Swaps in an antibody Fv against a BrnT family toxin

Target, a BrnT family toxin from Alphaproteobacteria: MYVVKREFSSFDWDENKRQINVEKHGIDFLVAARALSGTHVERRSDQNGECRILAICPETDRLIAVVYTMRDEICRIISARAARKNEREKYRQLLAG

Starting Fv, numbered sequentially along each chain: VH: EVQLQQSGAELVKPGASVKLSCTASGFELYYRELHWVKQRPEQGLEWIGRIGMIRGITKYDPKFQGKATITADTSSNSAYLQLSSLTSEDTAVYYCSRSGSGGSIEYWGQGTLVTVSA VL: DIQMTQSPSSLSASLGGKVTITCKASQDLGNYLAWYQHKPGKGPRLLIHYDNKLQPGIPSRFSGSGSGRDYSFSISNLEPEDIATYYCLQNYRGYTFGGGTKLEIK

All structures and binding outcomes here were predicted by computation, and none was measured.

Design 1. The starting Fv, as the first working design, received two swaps: S to Q at VH position 101 and Y to D at VL position 32. VH S101 had grazed target D14 and R76, and VL Y32 had rested against target R71. Relative to the working design, the pair made a poorer predicted binder and was dropped. No reliable pose emerged. An acid may have been a poor substitute for a ring against arginine, but either swap could have been responsible.

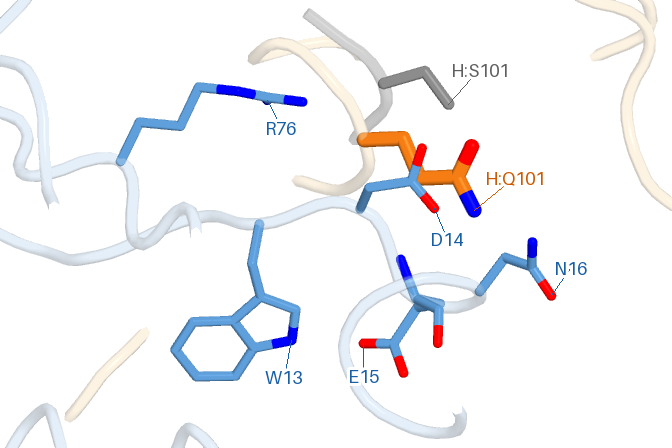
S to Q at VH position 101 near target D14 and R76, with the old side chain gray, the new one orange and target residues blue. In every panel, a dashed line is a polar contact in that particular model; the text goes by what most predictions agree on, which may be fewer bonds.

Design 2. Three VH swaps were combined: R to M at position 32, R to Q at position 55 and G to H at position 103. VH R32 had hydrogen-bonded to the target F11 backbone, formed salt bridges with D12 and E15, and leaned on W13. VH R55 had lain against target E7, and VH G103 had skimmed target D12 and R76. The set was a predicted loss for binding and was discarded. The complex could not be placed with confidence, plausibly because two positive charges had been removed beside target acids.

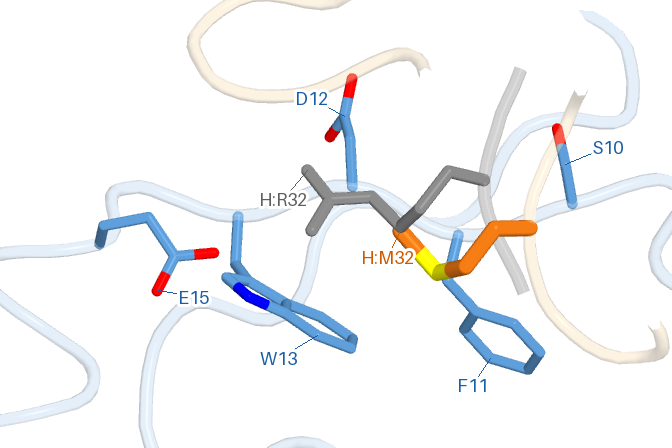
R to M at VH position 32, with target F11, D12, W13 and E15.

Design 3. VL received Y to E at position 32 and N to Y at position 91. Both old residues had met target R71, VL Y32 by packing and VL N91 through a backbone hydrogen bond. The predicted effect was weaker binding, so neither swap was kept. The pose was uncertain. As in design 1, offering the arginine an acid in place of a ring brought no evident benefit, though a second swap again clouded the reading.

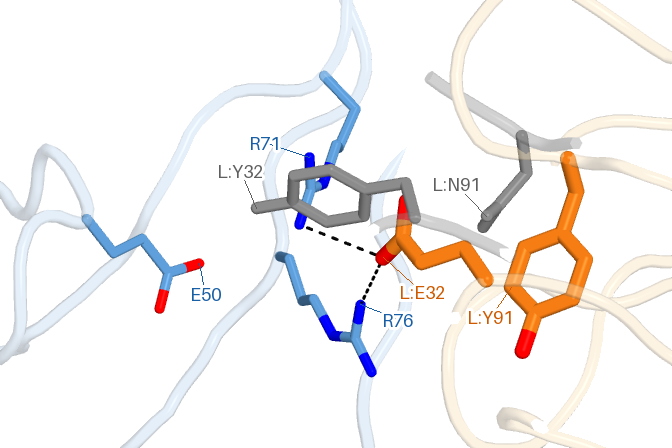
Y to E at VL position 32 and N to Y at VL position 91, with target E50, R71 and R76.

Design 4. The only swap was R to I at position 55 in CDR-H2, where VH R55 had lain against target E7. In this variant the predicted interaction was weakened, and the arginine stayed. No dependable binding mode was found. Isoleucine is short, branched and uncharged, so the result suggested that this acidic part of the target preferred a long, positive side chain.

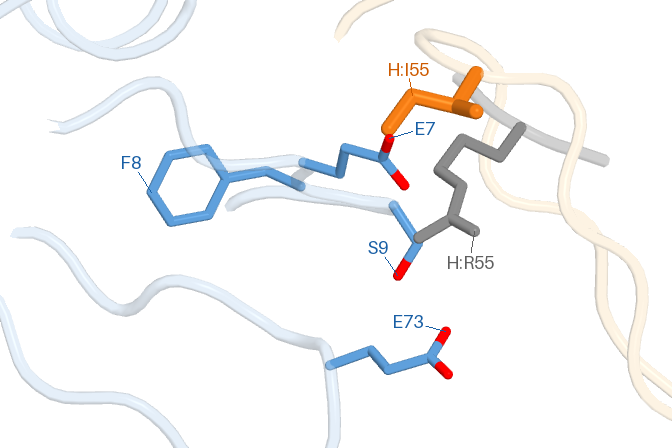
R to I at VH position 55, with target E7, F8, S9 and E73.

Design 5. G to D at VH position 100 was paired with N to Q at VL position 91. Both old residues had made backbone hydrogen bonds, VH G100 to target R76 and VL N91 to target R71. The pair was expected to be detrimental to binding relative to the working design and was set aside. Its placement was unresolved. Backbone bonds depend on loop shape, which replacing a flexible glycine could have disturbed, but the swaps were not separated.

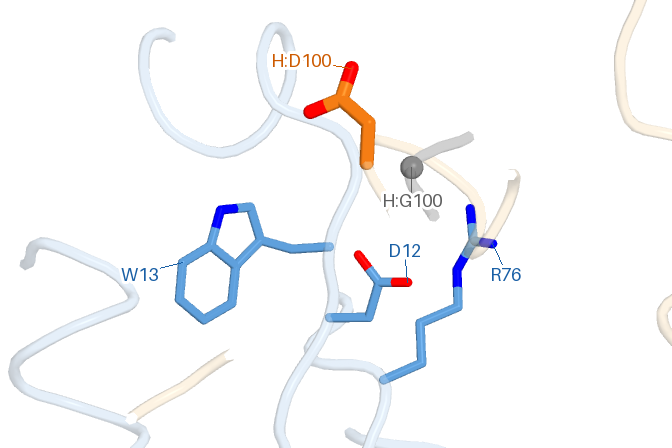
G to D at VH position 100, with target D12, W13 and R76.

Design 6. CDR-H3 received G to F at VH position 102 and G to N at VH position 103. The first glycine had only brushed target R71 and R76, the second target D12 and R76. Against the working design, the pair was predicted to leave a better binder, and it was carried forward. Both new residues made backbone hydrogen bonds to target D12, while VH F102 lay against target R76 and VH N103 against target I74. Elsewhere, VH E33 gained a hydrogen bond to target S10 and VL Y92 a backbone bond to target R71. VH Y31 shifted its packing from target R34 to A33, and VH R98 lost its salt bridge with target E15. Together, the side chains probably filled space that the glycines had left empty.

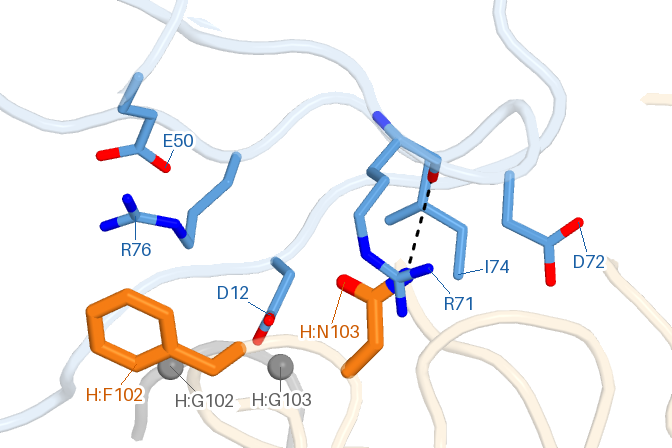
G to F at VH position 102 and G to N at VH position 103, with target D12, R71, I74 and R76.

Design 7. The swaps, all in VH, were E to T at position 33, R to H at position 55 and G to R at position 100. VH E33 had hydrogen-bonded to target S10 and packed against S10 and I74. VH R55 had formed a salt bridge with target E7, and VH G100 had now only grazed target D12. The result was a much poorer predicted binder, and the working design stood. No trustworthy pose remained. Shorter side chains at 33 and 55 may have fallen short of their partners, or the new arginine may have crowded the loop.

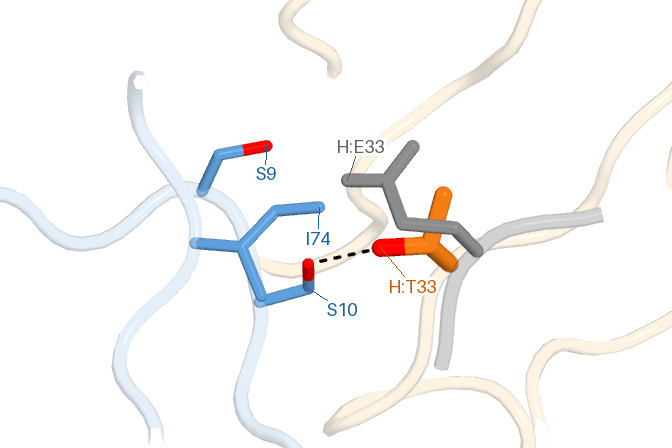
E to T at VH position 33, with target S9, S10 and I74.

Design 8. E to Y at VH position 33 came with Y to P at VL position 92. VH E33 had contacted target S10 and I74, and the VL Y92 backbone had bonded to target R71. The pair was a large predicted loss for binding and was rejected. The Fv had no well-defined position on the target. A bulky ring may not have fitted the glutamate's site, and proline, which restricts the backbone, may have distorted CDR-L3.

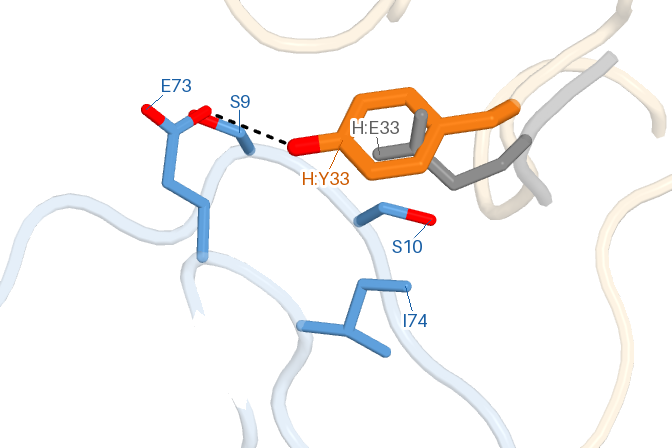
E to Y at VH position 33, with target S9, S10, E73 and I74.

Design 9. E to N at VH position 33 was tried alone, replacing the residue that had bonded to target S10 and rested on I74. The predicted effect was much weaker binding, and the glutamate was retained. No convincing complex was obtained. Asparagine can hydrogen-bond but is shorter and neutral, so glutamate's reach, charge or both probably mattered. That also fitted the threonine and tyrosine variants.

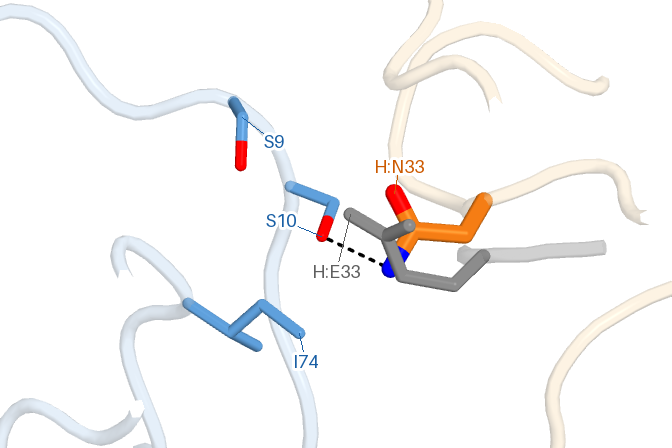
E to N at VH position 33, with target S9, S10 and I74.

Design 10. The swaps were I to L at VH position 54 and Y to L at VL position 92. VH I54 had packed against target S9 and F11, and VL Y92 had made a backbone bond to target R71. In this variant the predicted interaction was roughly preserved, and the working design was left unchanged. VH L54 only skimmed target F8, S9, F11 and S37, while VL L92 kept the backbone bond and added packing against target R71. Target S9 gained a hydrogen bond from VH E33 and packing from VH I57. Small gains and losses may have cancelled, and the bond at VL 92 evidently needed no ring.

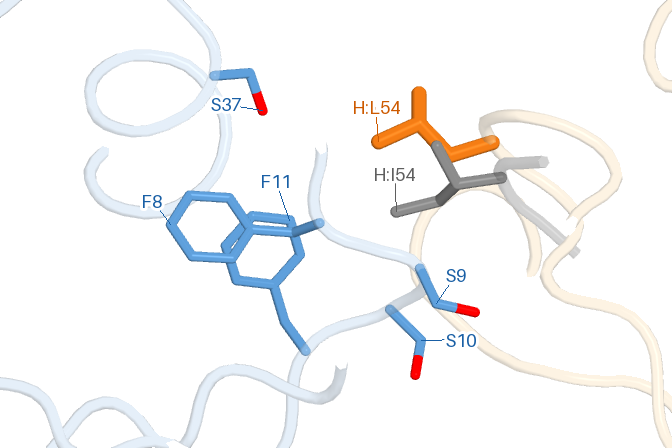
I to L at VH position 54, with target F8, S9, F11 and S37.

Design 11. S to T at VH position 101 was combined with N to H at VH position 103. VH S101 had hydrogen-bonded to the target W13 backbone, and VH N103 had made a backbone bond to target D12 and touched I74. The pair was expected to be very detrimental to binding and was not adopted. The docking arrangement was uncertain. Added branching or a ring may have crowded this closely fitted loop.

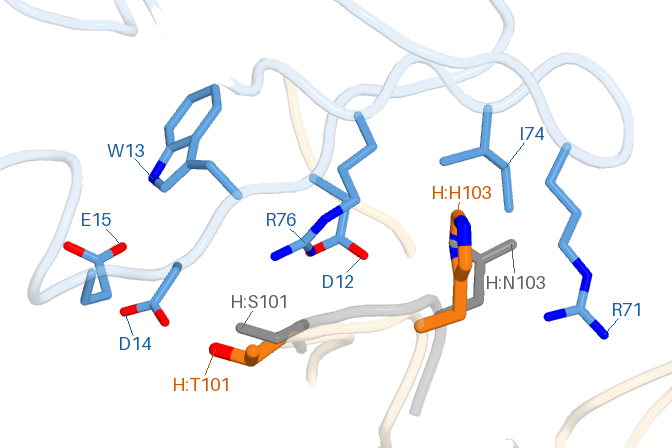
S to T at VH position 101 and N to H at VH position 103, with target D12, W13, I74 and R76.

Design 12. VH received R to K at position 50 and G to K at position 100. VH R50 had formed a salt bridge with target D72, and VH G100 had lightly touched target D12. Against the working design, the pair was predicted to leave a far poorer binder, and it was dropped. No pose could be trusted. Lysine kept the charge at 50 but lacked arginine's broad hydrogen-bonding head. Alternatively, position 100 may have needed glycine, as the aspartate and arginine variants had also hinted.

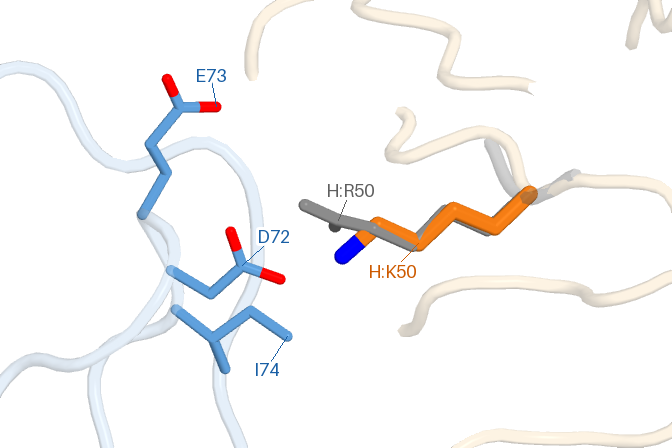
R to K at VH position 50, overlaid on the working design's pose, with target D72, E73 and I74.

Design 13. The swaps were Y to K at VH position 31, Y to P at VL position 32 and G to L at VL position 94. VH Y31 had bonded backbone to backbone with target F11 and nestled against F11, L30 and A33. VL Y32 had rested on target R71, and VL G94 had brushed target D72. The set made a far poorer predicted binder and was discarded. The binding mode was unresolved. Lysine seemed ill suited to a hydrophobic patch, though the VL swaps could also have deformed their loops.

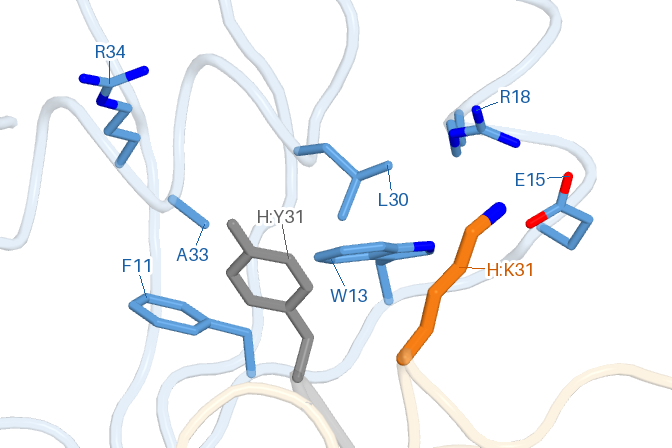
Y to K at VH position 31, with target F11, L30, A33 and R34.

Design 14. The single swap was S to D at VH position 101, whose serine had bonded to the target W13 backbone. It was a large predicted gain for binding, and the variant became the working design. VH D101 formed a salt bridge with target R76 and packed against W13, D14 and R76. Target R34 gained a salt bridge with VH E28 and drew the packing of VH Y31 back from A33. VH R32 regained its bond to the target F11 backbone but lost contact with W13 and E15. The new charge pair with target R76 probably outweighed repulsion from nearby D14, an advantage that neutral glutamine and threonine could not have offered.

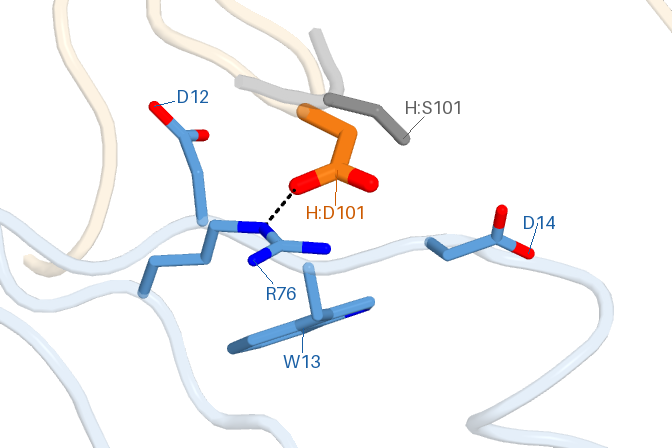
S to D at VH position 101, with target D12, W13, D14 and R76.

Design 15. Three VH swaps were made: M to L at position 53, R to K at position 55 and K to H at position 59. VH M53 had grazed target S9, VH R55 had by now paired with target E73, and VH K59 had made no lasting contact. The predicted effect was stronger binding, and all three were carried forward. VH K55 kept the salt bridge and also lay against target E7, while VH L53 and H59 remained peripheral. VH N103 gained a hydrogen bond to target R71, and VH E33 lost one to target S9. Lysine preserved the length and charge that seemed useful at 55, but no swap could be credited alone.

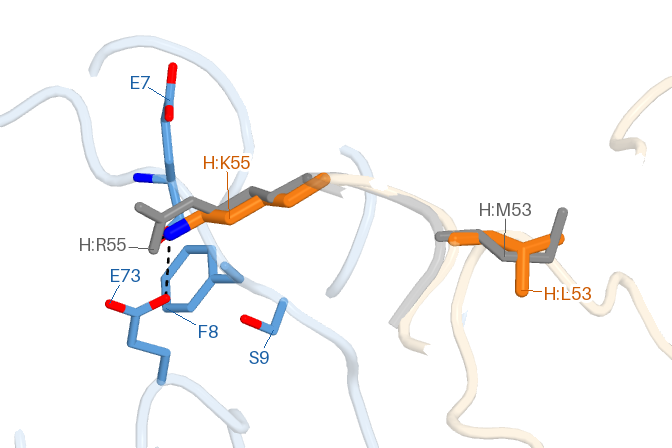
M to L at VH position 53 and R to K at VH position 55, with target E7, S9 and E73.

Design 16. VH received L to N at position 29, Y to F at position 31 and I to K at position 57. VH L29 and I57 had made no persistent target contact. VH Y31 had bonded to the target F11 backbone, packed against F11, L30 and R34, and hydrogen-bonded to R34. In this variant the predicted interaction was greatly weakened, so the working design stood. VH F31 kept the backbone bond and packing but lost the hydrogen bond to target R34. VH K57 gained a salt bridge with target E73, and VH N29 made no steady contact. The links from VH E28 to target R34 and VH S99 to target D12 disappeared, and VH D101 left target W13 and approached the like-charged D12. The missing hydroxyl, or a CDR-H1 loop less well supported without its leucine, could have caused these shifts.

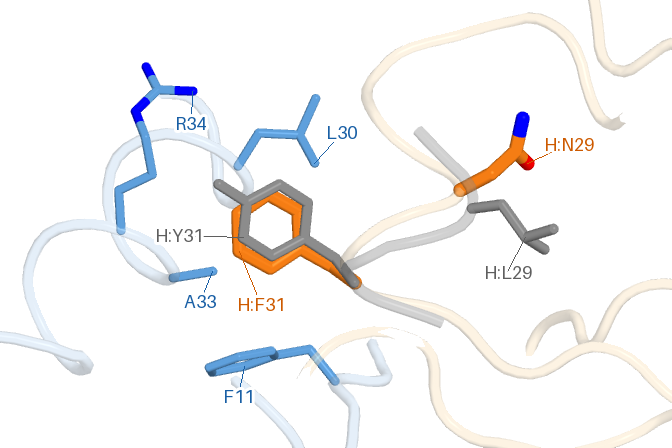
L to N at VH position 29 and Y to F at VH position 31, with target F11, L30, A33 and R34.

Design 17. Y to F at VH position 31 was paired with Y to I at VL position 32. The VH tyrosine had contacted target F11, L30 and R34, and the VL tyrosine target R71. The pair was expected to be very detrimental to binding relative to the working design and was not kept. No reliable pose emerged. A second large predicted loss with VH F31 pointed toward the hydroxyl, but removing the VL ring was also a plausible cause.

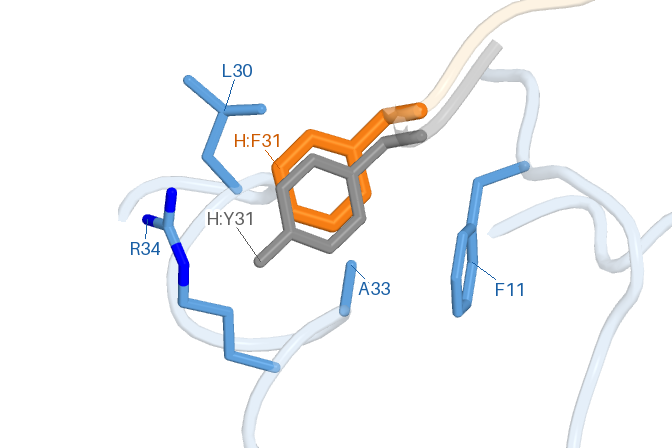
Y to F at VH position 31, with target F11, L30, A33 and R34.

The best overall was design 15, which had a confidently modelled interface and was predicted to bind far better than the start. It carried six VH swaps: M to L at position 53, R to K at 55, K to H at 59, S to D at 101, G to F at 102 and G to N at 103.

Final Fv: VH: EVQLQQSGAELVKPGASVKLSCTASGFELYYRELHWVKQRPEQGLEWIGRIGLIKGITHYDPKFQGKATITADTSSNSAYLQLSSLTSEDTAVYYCSRSGDFNSIEYWGQGTLVTVSA VL: DIQMTQSPSSLSASLGGKVTITCKASQDLGNYLAWYQHKPGKGPRLLIHYDNKLQPGIPSRFSGSGSGRDYSFSISNLEPEDIATYYCLQNYRGYTFGGGTKLEIK

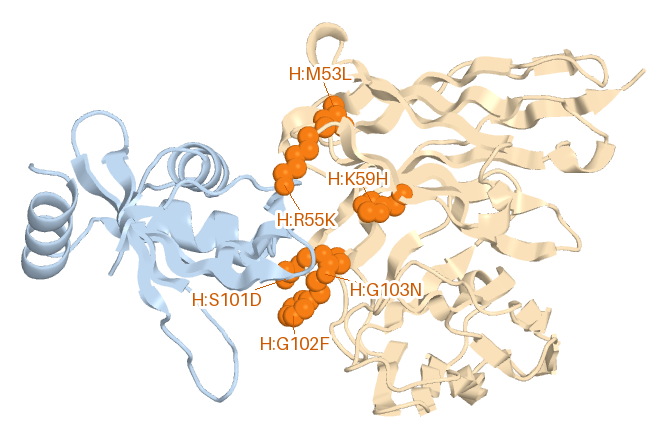
The whole final complex, with the target pale blue, the binder pale orange and the side chains that differ from the start as orange spheres.

For this target, the predictions favored a binder that followed the stretch from target E7 to D14 and engaged its arginines R34, R71 and R76. Single swaps gave the clearest guidance: aspartate at VH 101 for target R76, glutamate at VH 33 for target S10 and I74, and a long, positive side chain at VH 55 for target E7 and E73.

Support for the rest came from combined swaps and modelled contacts. VH F102 supplied a ring against target R76, and VH N103 a polar partner for target R71, which was also held by the VL Y32 ring and backbone bonds from VL 91 and 92. VH Y31 offered a ring for target F11 and L30 and a hydroxyl for R34, which also paired with the acidic VH E28. Basic VH R32 and polar VH S99 met target D12, and an aliphatic residue at VH 54 covered target F8 to F11.

The predictions argued against shortening or neutralizing VH 33 and against removing the charge at VH 55. Less certainly, since these swaps were never isolated, they disfavored replacing VH Y31, VH G100 or VL Y32, putting histidine at VH 103, and placing proline in the VL contact loops.